# A helical minibinder on a DUF4178 domain-containing protein

The starting design is a 63-residue minibinder that lays its first and third helices across a helix and the adjoining strands of its target, a DUF4178 domain-containing protein. All structures and binding outcomes here are computed, and none is measured.

Target sequence: MNPFQSLREYELFVYSLPQQFKSIESSTLLLIQRGRHYAELTGELFFGRDFRLSVYERLVWENGGLQIEGYSYEAWHGNDKIYWYDSQPHPDEPTLASTHPHHKHVPPDIRHHRVPAPGLSFSEPNLAILIQEIEKMIVVDR

Starting design: SEREEMLRELNQALSALVHAILNGEDAEAALREAERVNRKYPGVIDYILEDFRPVIEEAEAAQ

Modelled complex:
């Protein structure tokens, strides 16, 4: 099943996440259609041990399939933002070119420290790999 | 917060509905429960529930 076949398929995927990933204790995600060809996904996934993933995606569809137009994903542990991904272009930064415009903000100096983000996509769902990344951190944190 | 509690409750109802659809369980009962929750927090997921109606009908027809 390709969740990006349609908005309906992505809705099924998003709302099935707690069934697919038992690490998810609760969710406030909502996928909201904002126009004929435009939707937003917003909210948080809560994982226990005070880990959570804050999700924002702008979704568009033309010719029948979904694509992500832009996103921001923030990983939090307690009050600490531990890394985040966003798709804001930085064309003047050659160290980010290999995955442009996808990049990850990491410590130290998380606001300004950007690295390439392989594995992120505009044409396939990102949430499964992002959830798995947090699951690995929970295992290490024990 | 009251808004966060609302979103969690709506999400639990939507997750239960999707679970019932995907596993061939009583999706109509789960839909009625989601509609009940939505009436407490009016209008928030009306369009989502409308999207799922044909999916439930297709799943029941497929046997």
């Amino acid at each position: 099943m390709n969740p990006f076949q349609s908005l309906r398929e992505y809705e099924l995927f998003v709302y099935s996440l707690p069934q697919q990933f038992k690490s998810i204790e609760s969710s406030t995600l909502l996928l909201i259609q904002r126009g004929r060809h435009y939707a937003e996904l917003t909210g948080e996934l809560f994982f226990g041990r005070d880990f959570r993933l804050s999700v924002y995606e702008r979704l568009v569809w033309e010719n029948g399939g979904l694509q992500i137009e832009g996103y921001s994903y923030e990983a939090w542990h307690g009050n600490d933002k531990i890394y985040w991904y966003d798709s804001q272009p930085h064309p003047d930064e050659p160290t980010l070119a290999s995955t442009h415009p996808h990049h990850k903000h990491v410590p130290p100096d998380i606001r300004h420290h950007r690295v390439p983000a392989p594995g992120l996509s505009f044409s396939e769902p990102n949430l499964a790999i992002l959830i798995q990344e947090i699951e690995k951190m929970i295992v290490v944190d024990r | 917060s009251e808004r966060e509690e609302m979103l969690r409750e709506l999400n639990q109802a939507l997750s239960a509905l999707v679970h019932a659809i995907l596993n061939g369980e009583d999706a109509e009962a789960a839909l009625r429960e989601a509609e009940r929750v939505n009436r407490k927090y009016p209008g928030v997921i009306d369009y989502i529930l409308e999207d799922f109606r044909p999916v439930i009908e297709e799943a029941e027809a497929a046997q």

On binder helix 1, Leu7, Arg8 and Asn11 meet the target stretch from Ser26 to Leu30, while Leu14, Ser15, Val18 and His19 face the target helix around Tyr15. Binder helix 3 brings Ile48 and Phe52 against the same tyrosine and continues toward target Arg8. Each step edits the parent sequence, meaning the best design so far, and is compared with it.

## Helix 1 and the charged margins

Step 1 makes N11L in helix 1. Binder Asn11 rests against target Ser27 and Thr28, with hydrogen bonds to Ser27 and the backbone of Leu29. Introducing N11L sharply decreases predicted affinity, and the variant cannot be placed on the target with confidence. A leucine side chain cannot form hydrogen bonds, so it probably covers polar target groups without satisfying them.

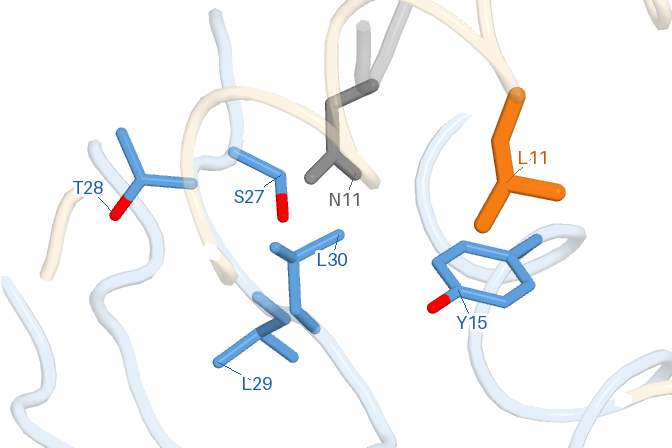
N11L, overlaid on the parent's pose near target Ser27, Thr28 and Leu29, with the old side chain gray, the new one orange and target residues blue. Each close-up shows one of several predicted models, with close polar atoms joined by dashes; a bond that most other predictions lack is treated as absent in the text.

Step 2, E4M, replaces a helix 1 glutamate that lies near the like charge of target Glu44. According to the prediction, the binder becomes no better or worse at holding the target. Met4 lies against target Thr28 and Phe46, but trading repulsion for packing seems to count for little this near the helix end.

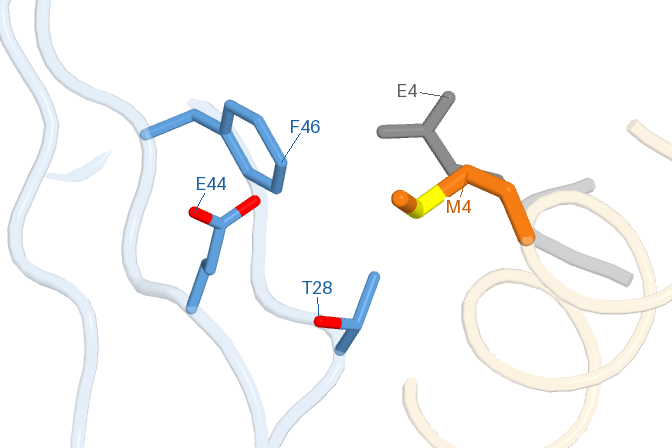
E4M with target Thr28, Glu44 and Phe46.

Step 3 makes E58Q in helix 3, where Glu58 forms a salt bridge with target Arg8. The model expects binding to hold about level. Gln58 finds no lasting partner, which suggests that this ion pair contributes little in the starting design.

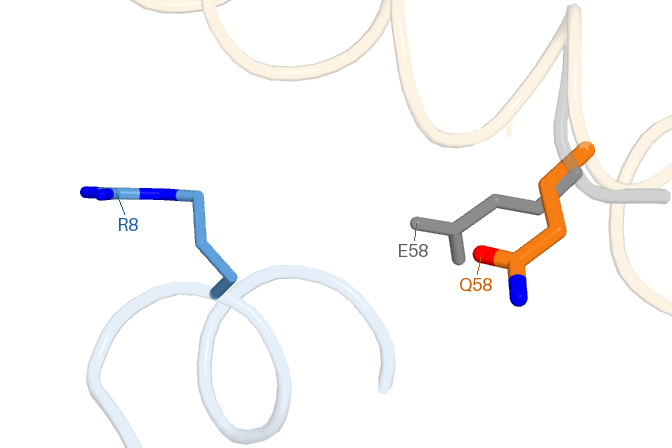
E58Q beside target Arg8.

Step 4, E4D, shortens the acidic side chain near target Glu44. This variant is predicted to bind much as the parent does. Asp4 only grazes target Thr28, and together with the methionine result this points to a permissive position.

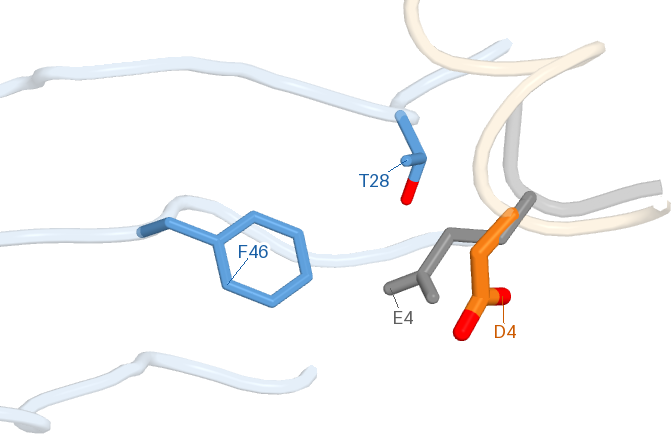
E4D with target Thr28 and Phe46.

Step 5 combines R8A, N11T and L14K. Binder Arg8 hydrogen-bonds to target Ser26 and leans on Phe46, Asn11 bonds to target Ser27 and Leu29, and Leu14 touches target Tyr15. Computed binding comes out far weaker than for the parent, and no reliable pose emerges. Lost hydrogen bonds or a charge at a hydrophobic contact could be responsible, but the edits cannot be separated.

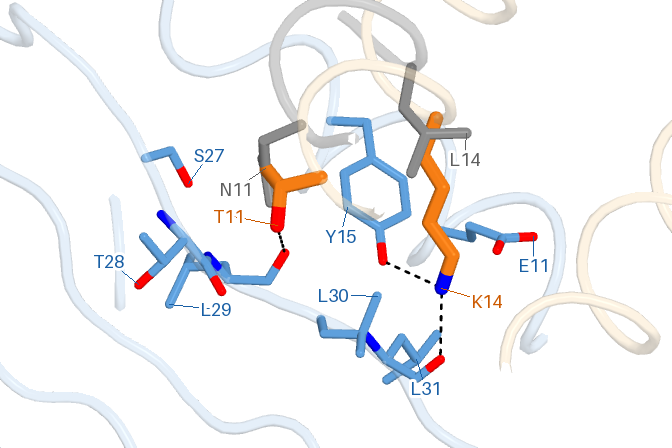
N11T and L14K with target Tyr15 and the stretch from Ser27 to Leu31.

Step 6 makes N11S, still on the starting design, shortening the side chain that bonds to target Ser27 and Leu29. The modelled interface is far better, and this variant becomes the parent sequence. Ser11 hydrogen-bonds to the backbone of both residues and stays against Thr28. Binder Arg3 gains a hydrogen bond to target Thr42, binder Leu10 meets target Leu30, and binder Glu4 no longer sits near target Glu44, though Leu7 and Arg8 give up some earlier packing. A small polar residue may let helix 1 settle more favorably in this setting.

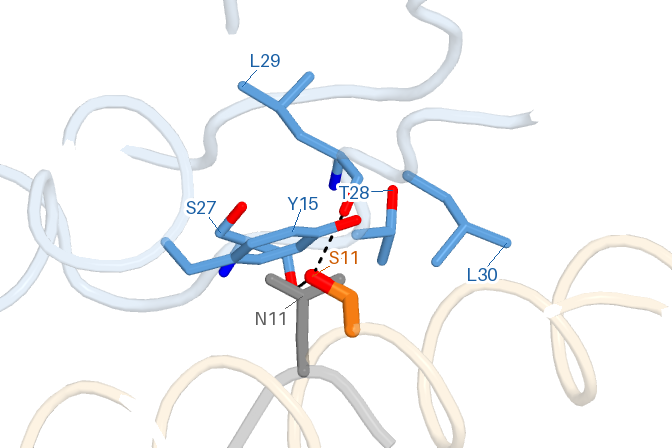
N11S with target Ser27, Thr28 and Leu29.

## Helix 3 and the ends of helix 1

Step 7 combines R3K, D51H and F52I. Binder Arg3 bonds to target Thr42, Asp51 sits near the like charge of target Glu11, and Phe52 presses on target Glu11 and Leu12. Introducing these edits greatly lowers predicted affinity and leaves the binder's placement uncertain. Isoleucine may fail to fill the space of the aromatic ring, although the step does not isolate that edit.

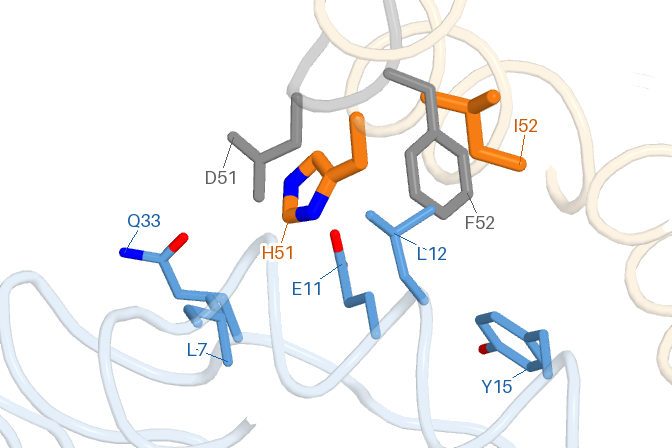
D51H and F52I with target Glu11, Leu12 and Tyr15.

Step 8 makes P54E in helix 3, where Pro54 scarcely reaches target Arg8. According to the prediction, the binder now holds the target better, and P54E joins N11S in the parent sequence. Glu54 forms a salt bridge with target Arg8, Glu58 regains its own bridge there, and Phe52 returns to target Tyr15. Both charge pairing and the removal of a proline from a helix plausibly help.

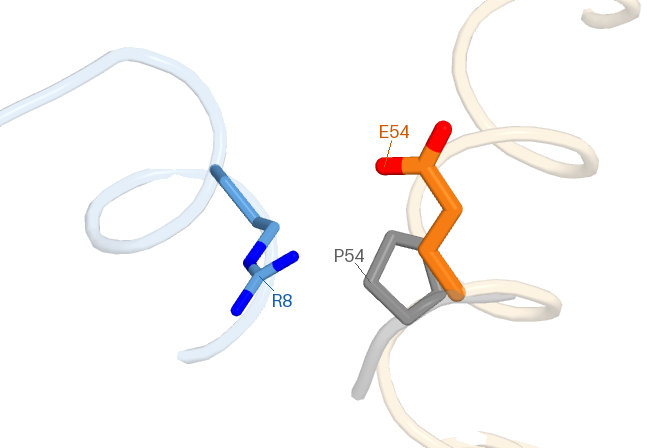
P54E beside target Arg8.

Step 9 combines L7Y, H19N and E54P. In the parent, Leu7 touches target Leu30, His19 hydrogen-bonds to target Gln19, and Glu54 pairs with target Arg8. The model expects binding to fall steeply. Tyr7 contacts target Thr28 and Leu30 and bonds to Thr42, but Arg3 loses its bond there, Asn19 merely rests against Gln19, and the bridge from position 54 disappears. Binder Ile45 and Ile48 also leave target Leu30 and Leu31. Undoing P54E probably accounts for part of the loss.

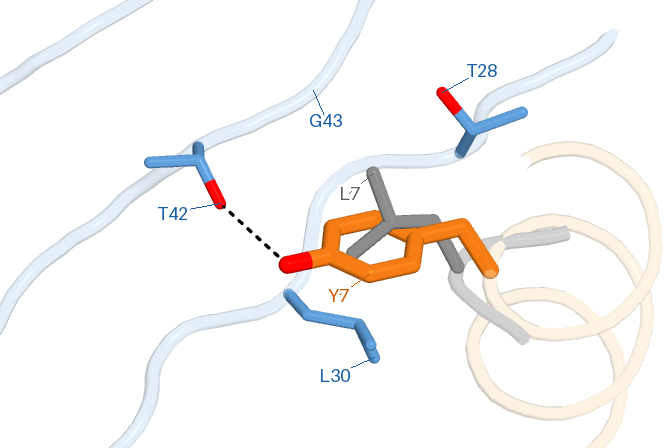
L7Y with target Thr28, Leu30 and Thr42.

Step 10 makes R3Y, L10F and H19Q, at residues that respectively bond to target Thr42, touch Leu30 and bond to Gln19. This variant is predicted to bind worse. Tyr3 has no stable contact, Phe10 stays on Leu30, and the new glutamine touches target Gln19 without a hydrogen bond. Binder Ile45 and Ile48 again lose their strand contacts, so the cost may lie in missing hydrogen bonds, disturbed packing or both.

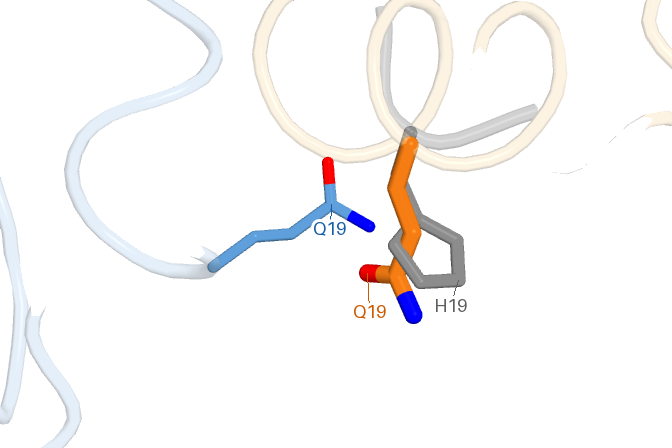
H19Q beside target Gln19.

Step 11 makes D51H alone. Binder Asp51 lies against target Arg8 and Glu11, close to the negative charge of the latter. The computed interface is about equal to the parent's. His51 keeps both neighbors, reaches target Leu7 and hydrogen-bonds to Glu11, and the contacts do not explain why no gain follows. The result shifts suspicion in step 7 toward R3K or F52I, though the parent has since changed.

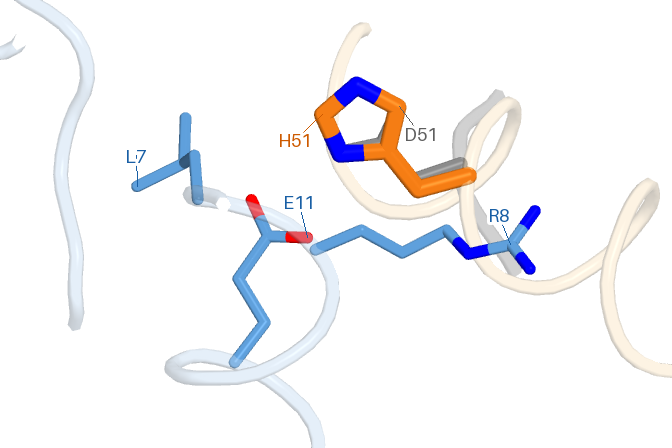
D51H with target Leu7, Arg8 and Glu11.

Step 12, D51T, puts a small neutral residue at the same site beside target Arg8 and Glu11. Predicted binding again comes out about equal, and Asp51 stays. Thr51 touches only Arg8, and binder Ile48 loses target Leu31. Since neither replacement helps, repulsion from Glu11 appears to be a minor burden, perhaps offset by the nearby arginine.

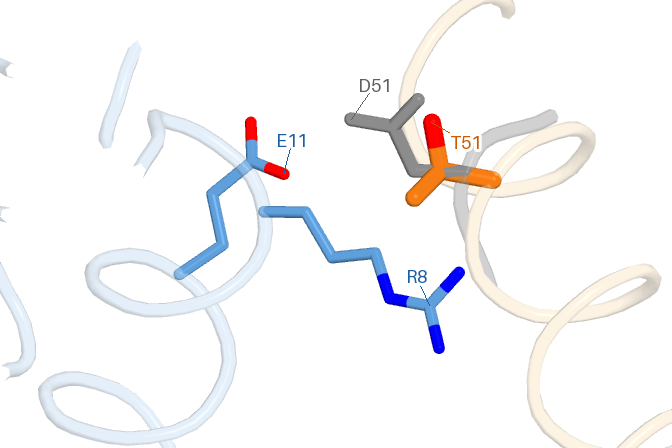
D51T with target Arg8 and Glu11.

## Along the target strand and helix

Step 13 combines S11N, Y47N and I48T. Binder Ser11 bonds to the target backbone at Ser27 and Leu29, while in helix 3 Tyr47 touches target Gln33 and Ile48 touches target Glu11, Tyr15 and Leu31. Introducing these edits increases predicted affinity, and all three pass into the parent sequence.

Asn11 recovers its original contacts, Asn47 hydrogen-bonds to target Gln33, and Thr48 hydrogen-bonds to target Glu11. Binder Leu7 and Val44 also gain packing against target Thr28 and Ile32, respectively. Because serine outperforms asparagine in step 6, the new polar pair in helix 3 is a plausible source of the gain, but no single edit can be credited.

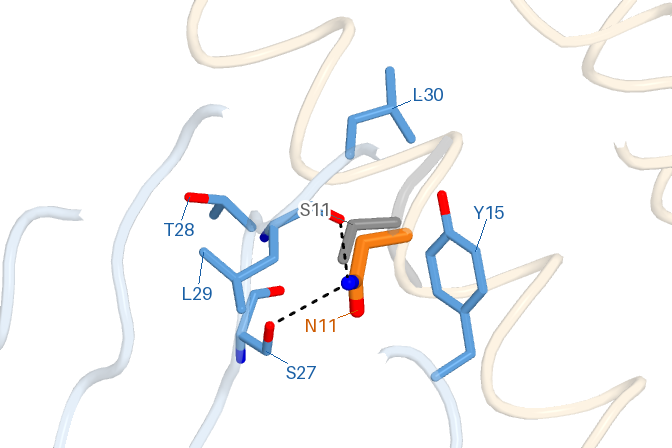
S11N with target Ser27, Thr28 and Leu29.

Step 14, L14V, trims a helix 1 residue that rests on target Tyr15. According to the prediction, the binder holds the target about as well as before. Val14 still reaches the ring, so a smaller hydrophobic group seems sufficient. Elsewhere, binder Thr48 gains a bond to the backbone of target Leu31, while Leu7 leaves target Thr28 and Asn23 loses its bond to target Gln19.

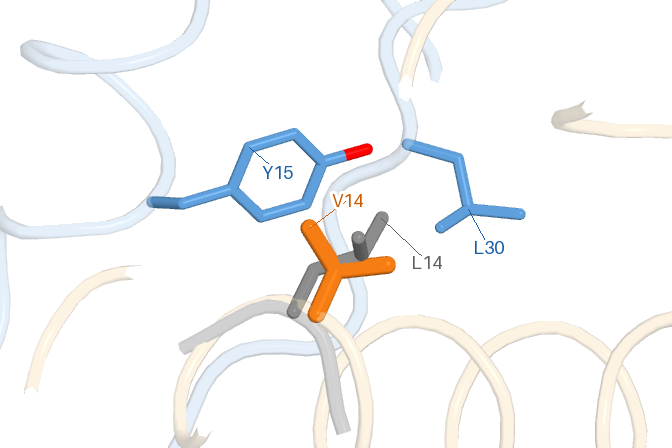
L14V with target Tyr15 and Leu30.

Step 15 makes H19T, where binder His19 both touches and hydrogen-bonds to target Gln19. The model expects binding to stay roughly steady. Thr19 hardly reaches the glutamine, which implies that the bond is dispensable here and that its loss may not explain steps 9 and 10.

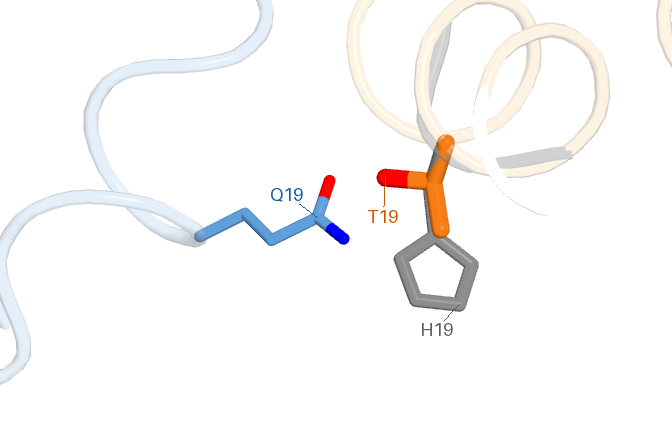
H19T beside target Gln19.

Step 16, R8D, reverses the charge of binder Arg8, which in this parent only brushes target Thr28. The variant is predicted to bind about the same. Asp8 settles against Thr28, and with no charged partner in contact, the sign of the charge probably matters little.

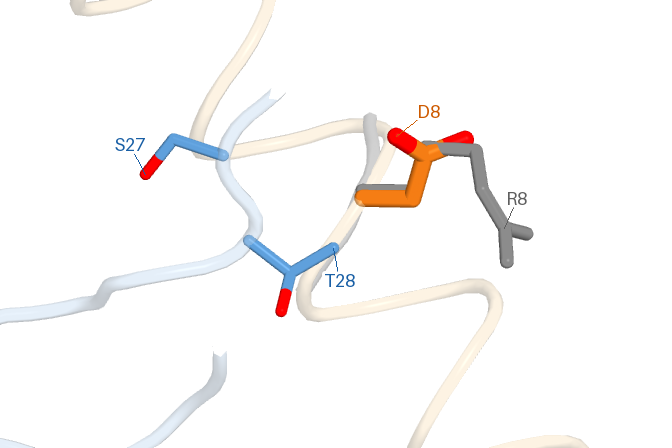
R8D with target Ser27 and Thr28.

Step 17 makes V18M, where binder Val18 sits among target Leu12, Tyr15 and Ser16. Modelled binding comes out about equal to the parent's. Met18 keeps the same neighbors, while binder Val55 gains target Leu12 and Phe52 loses target Glu11. The patch apparently accommodates a longer, flexible side chain without rewarding it.

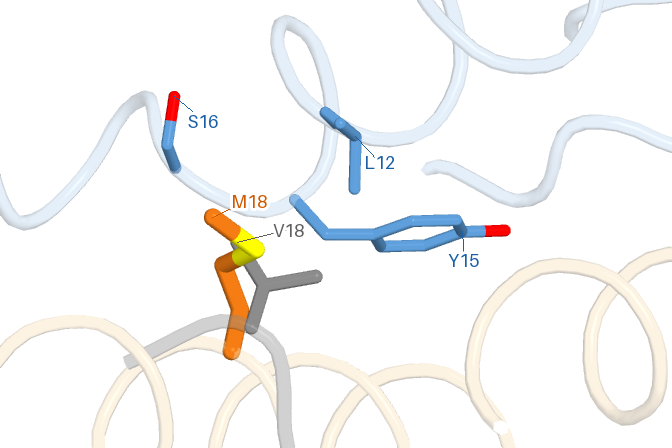
V18M with target Leu12, Tyr15 and Ser16.

Step 18, N47L, replaces the amide that hydrogen-bonds to target Gln33. The predicted interface is about as good as the parent's, so the parent stands. Leu47 touches Gln33 without the bond. Binder Arg8 and Ser15 gain bonds to target Ser26 and the Tyr15 backbone, while Arg3 loses target Thr42 and Val44 loses target Ile32. These shifts may cancel, or the bond to Gln33 may simply be worth little.

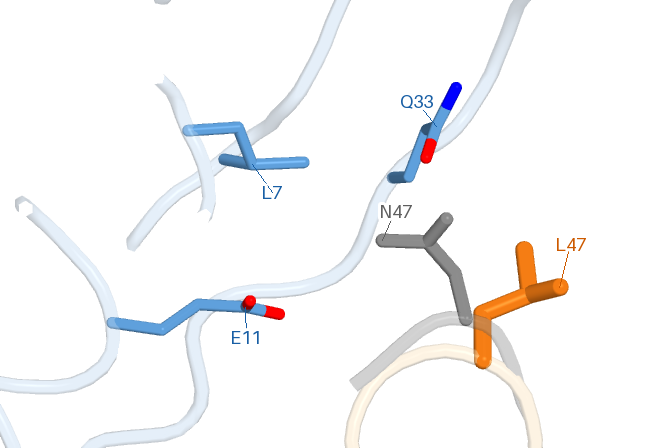
N47L with target Leu7, Glu11 and Gln33.

## The interface as a whole

The best design is the variant from step 13. It differs from the start by Y47N, I48T and P54E, and it is predicted to bind far better, with a confidently modelled interface.

Final design: SEREEMLRELNQALSALVHAILNGEDAEAALREAERVNRKYPGVIDNTLEDFREVIEEAEAAQ

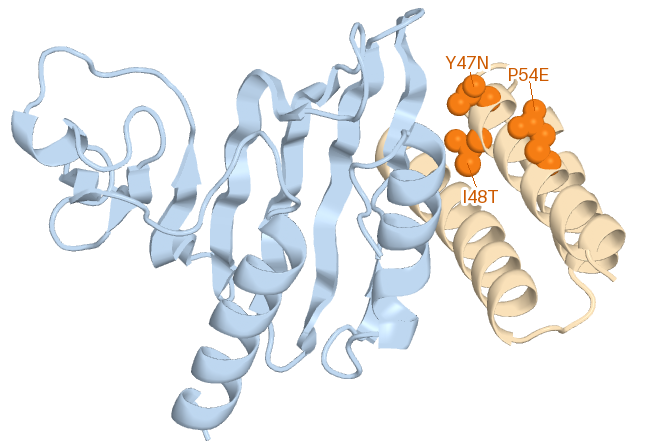
The final complex, with the target pale blue, the binder pale orange and the side chains changed by Y47N, I48T and P54E as orange spheres.

The predictions favor a small hydrogen-bonding residue at binder position 11, facing target Ser27 and the Leu29 backbone. Serine does better in the starting background, while asparagine serves in the best design. Hydrophobic residues flank this site, with Leu7, Leu10 and Ile45 on target Leu30, and Leu14, Val18 and Phe52 around target Tyr15. Valine at 14 and methionine at 18 are tolerated. On helix 3, the predictions favor glutamate at 54 opposite target Arg8. Threonine at 48 also appears to suit target Glu11, though it is tested only alongside other edits.

The predictions argue against leucine at 11 and proline at 54. Lysine at 14, isoleucine at 52, aromatic residues at 7 or 10 and replacements for Arg3 deserve caution, but appear only within unfavorable combinations. At binder positions 4, 8, 19, 47, 51 and 58, the single edits tried leave expected binding about unchanged, even where a hydrogen bond or salt bridge comes or goes.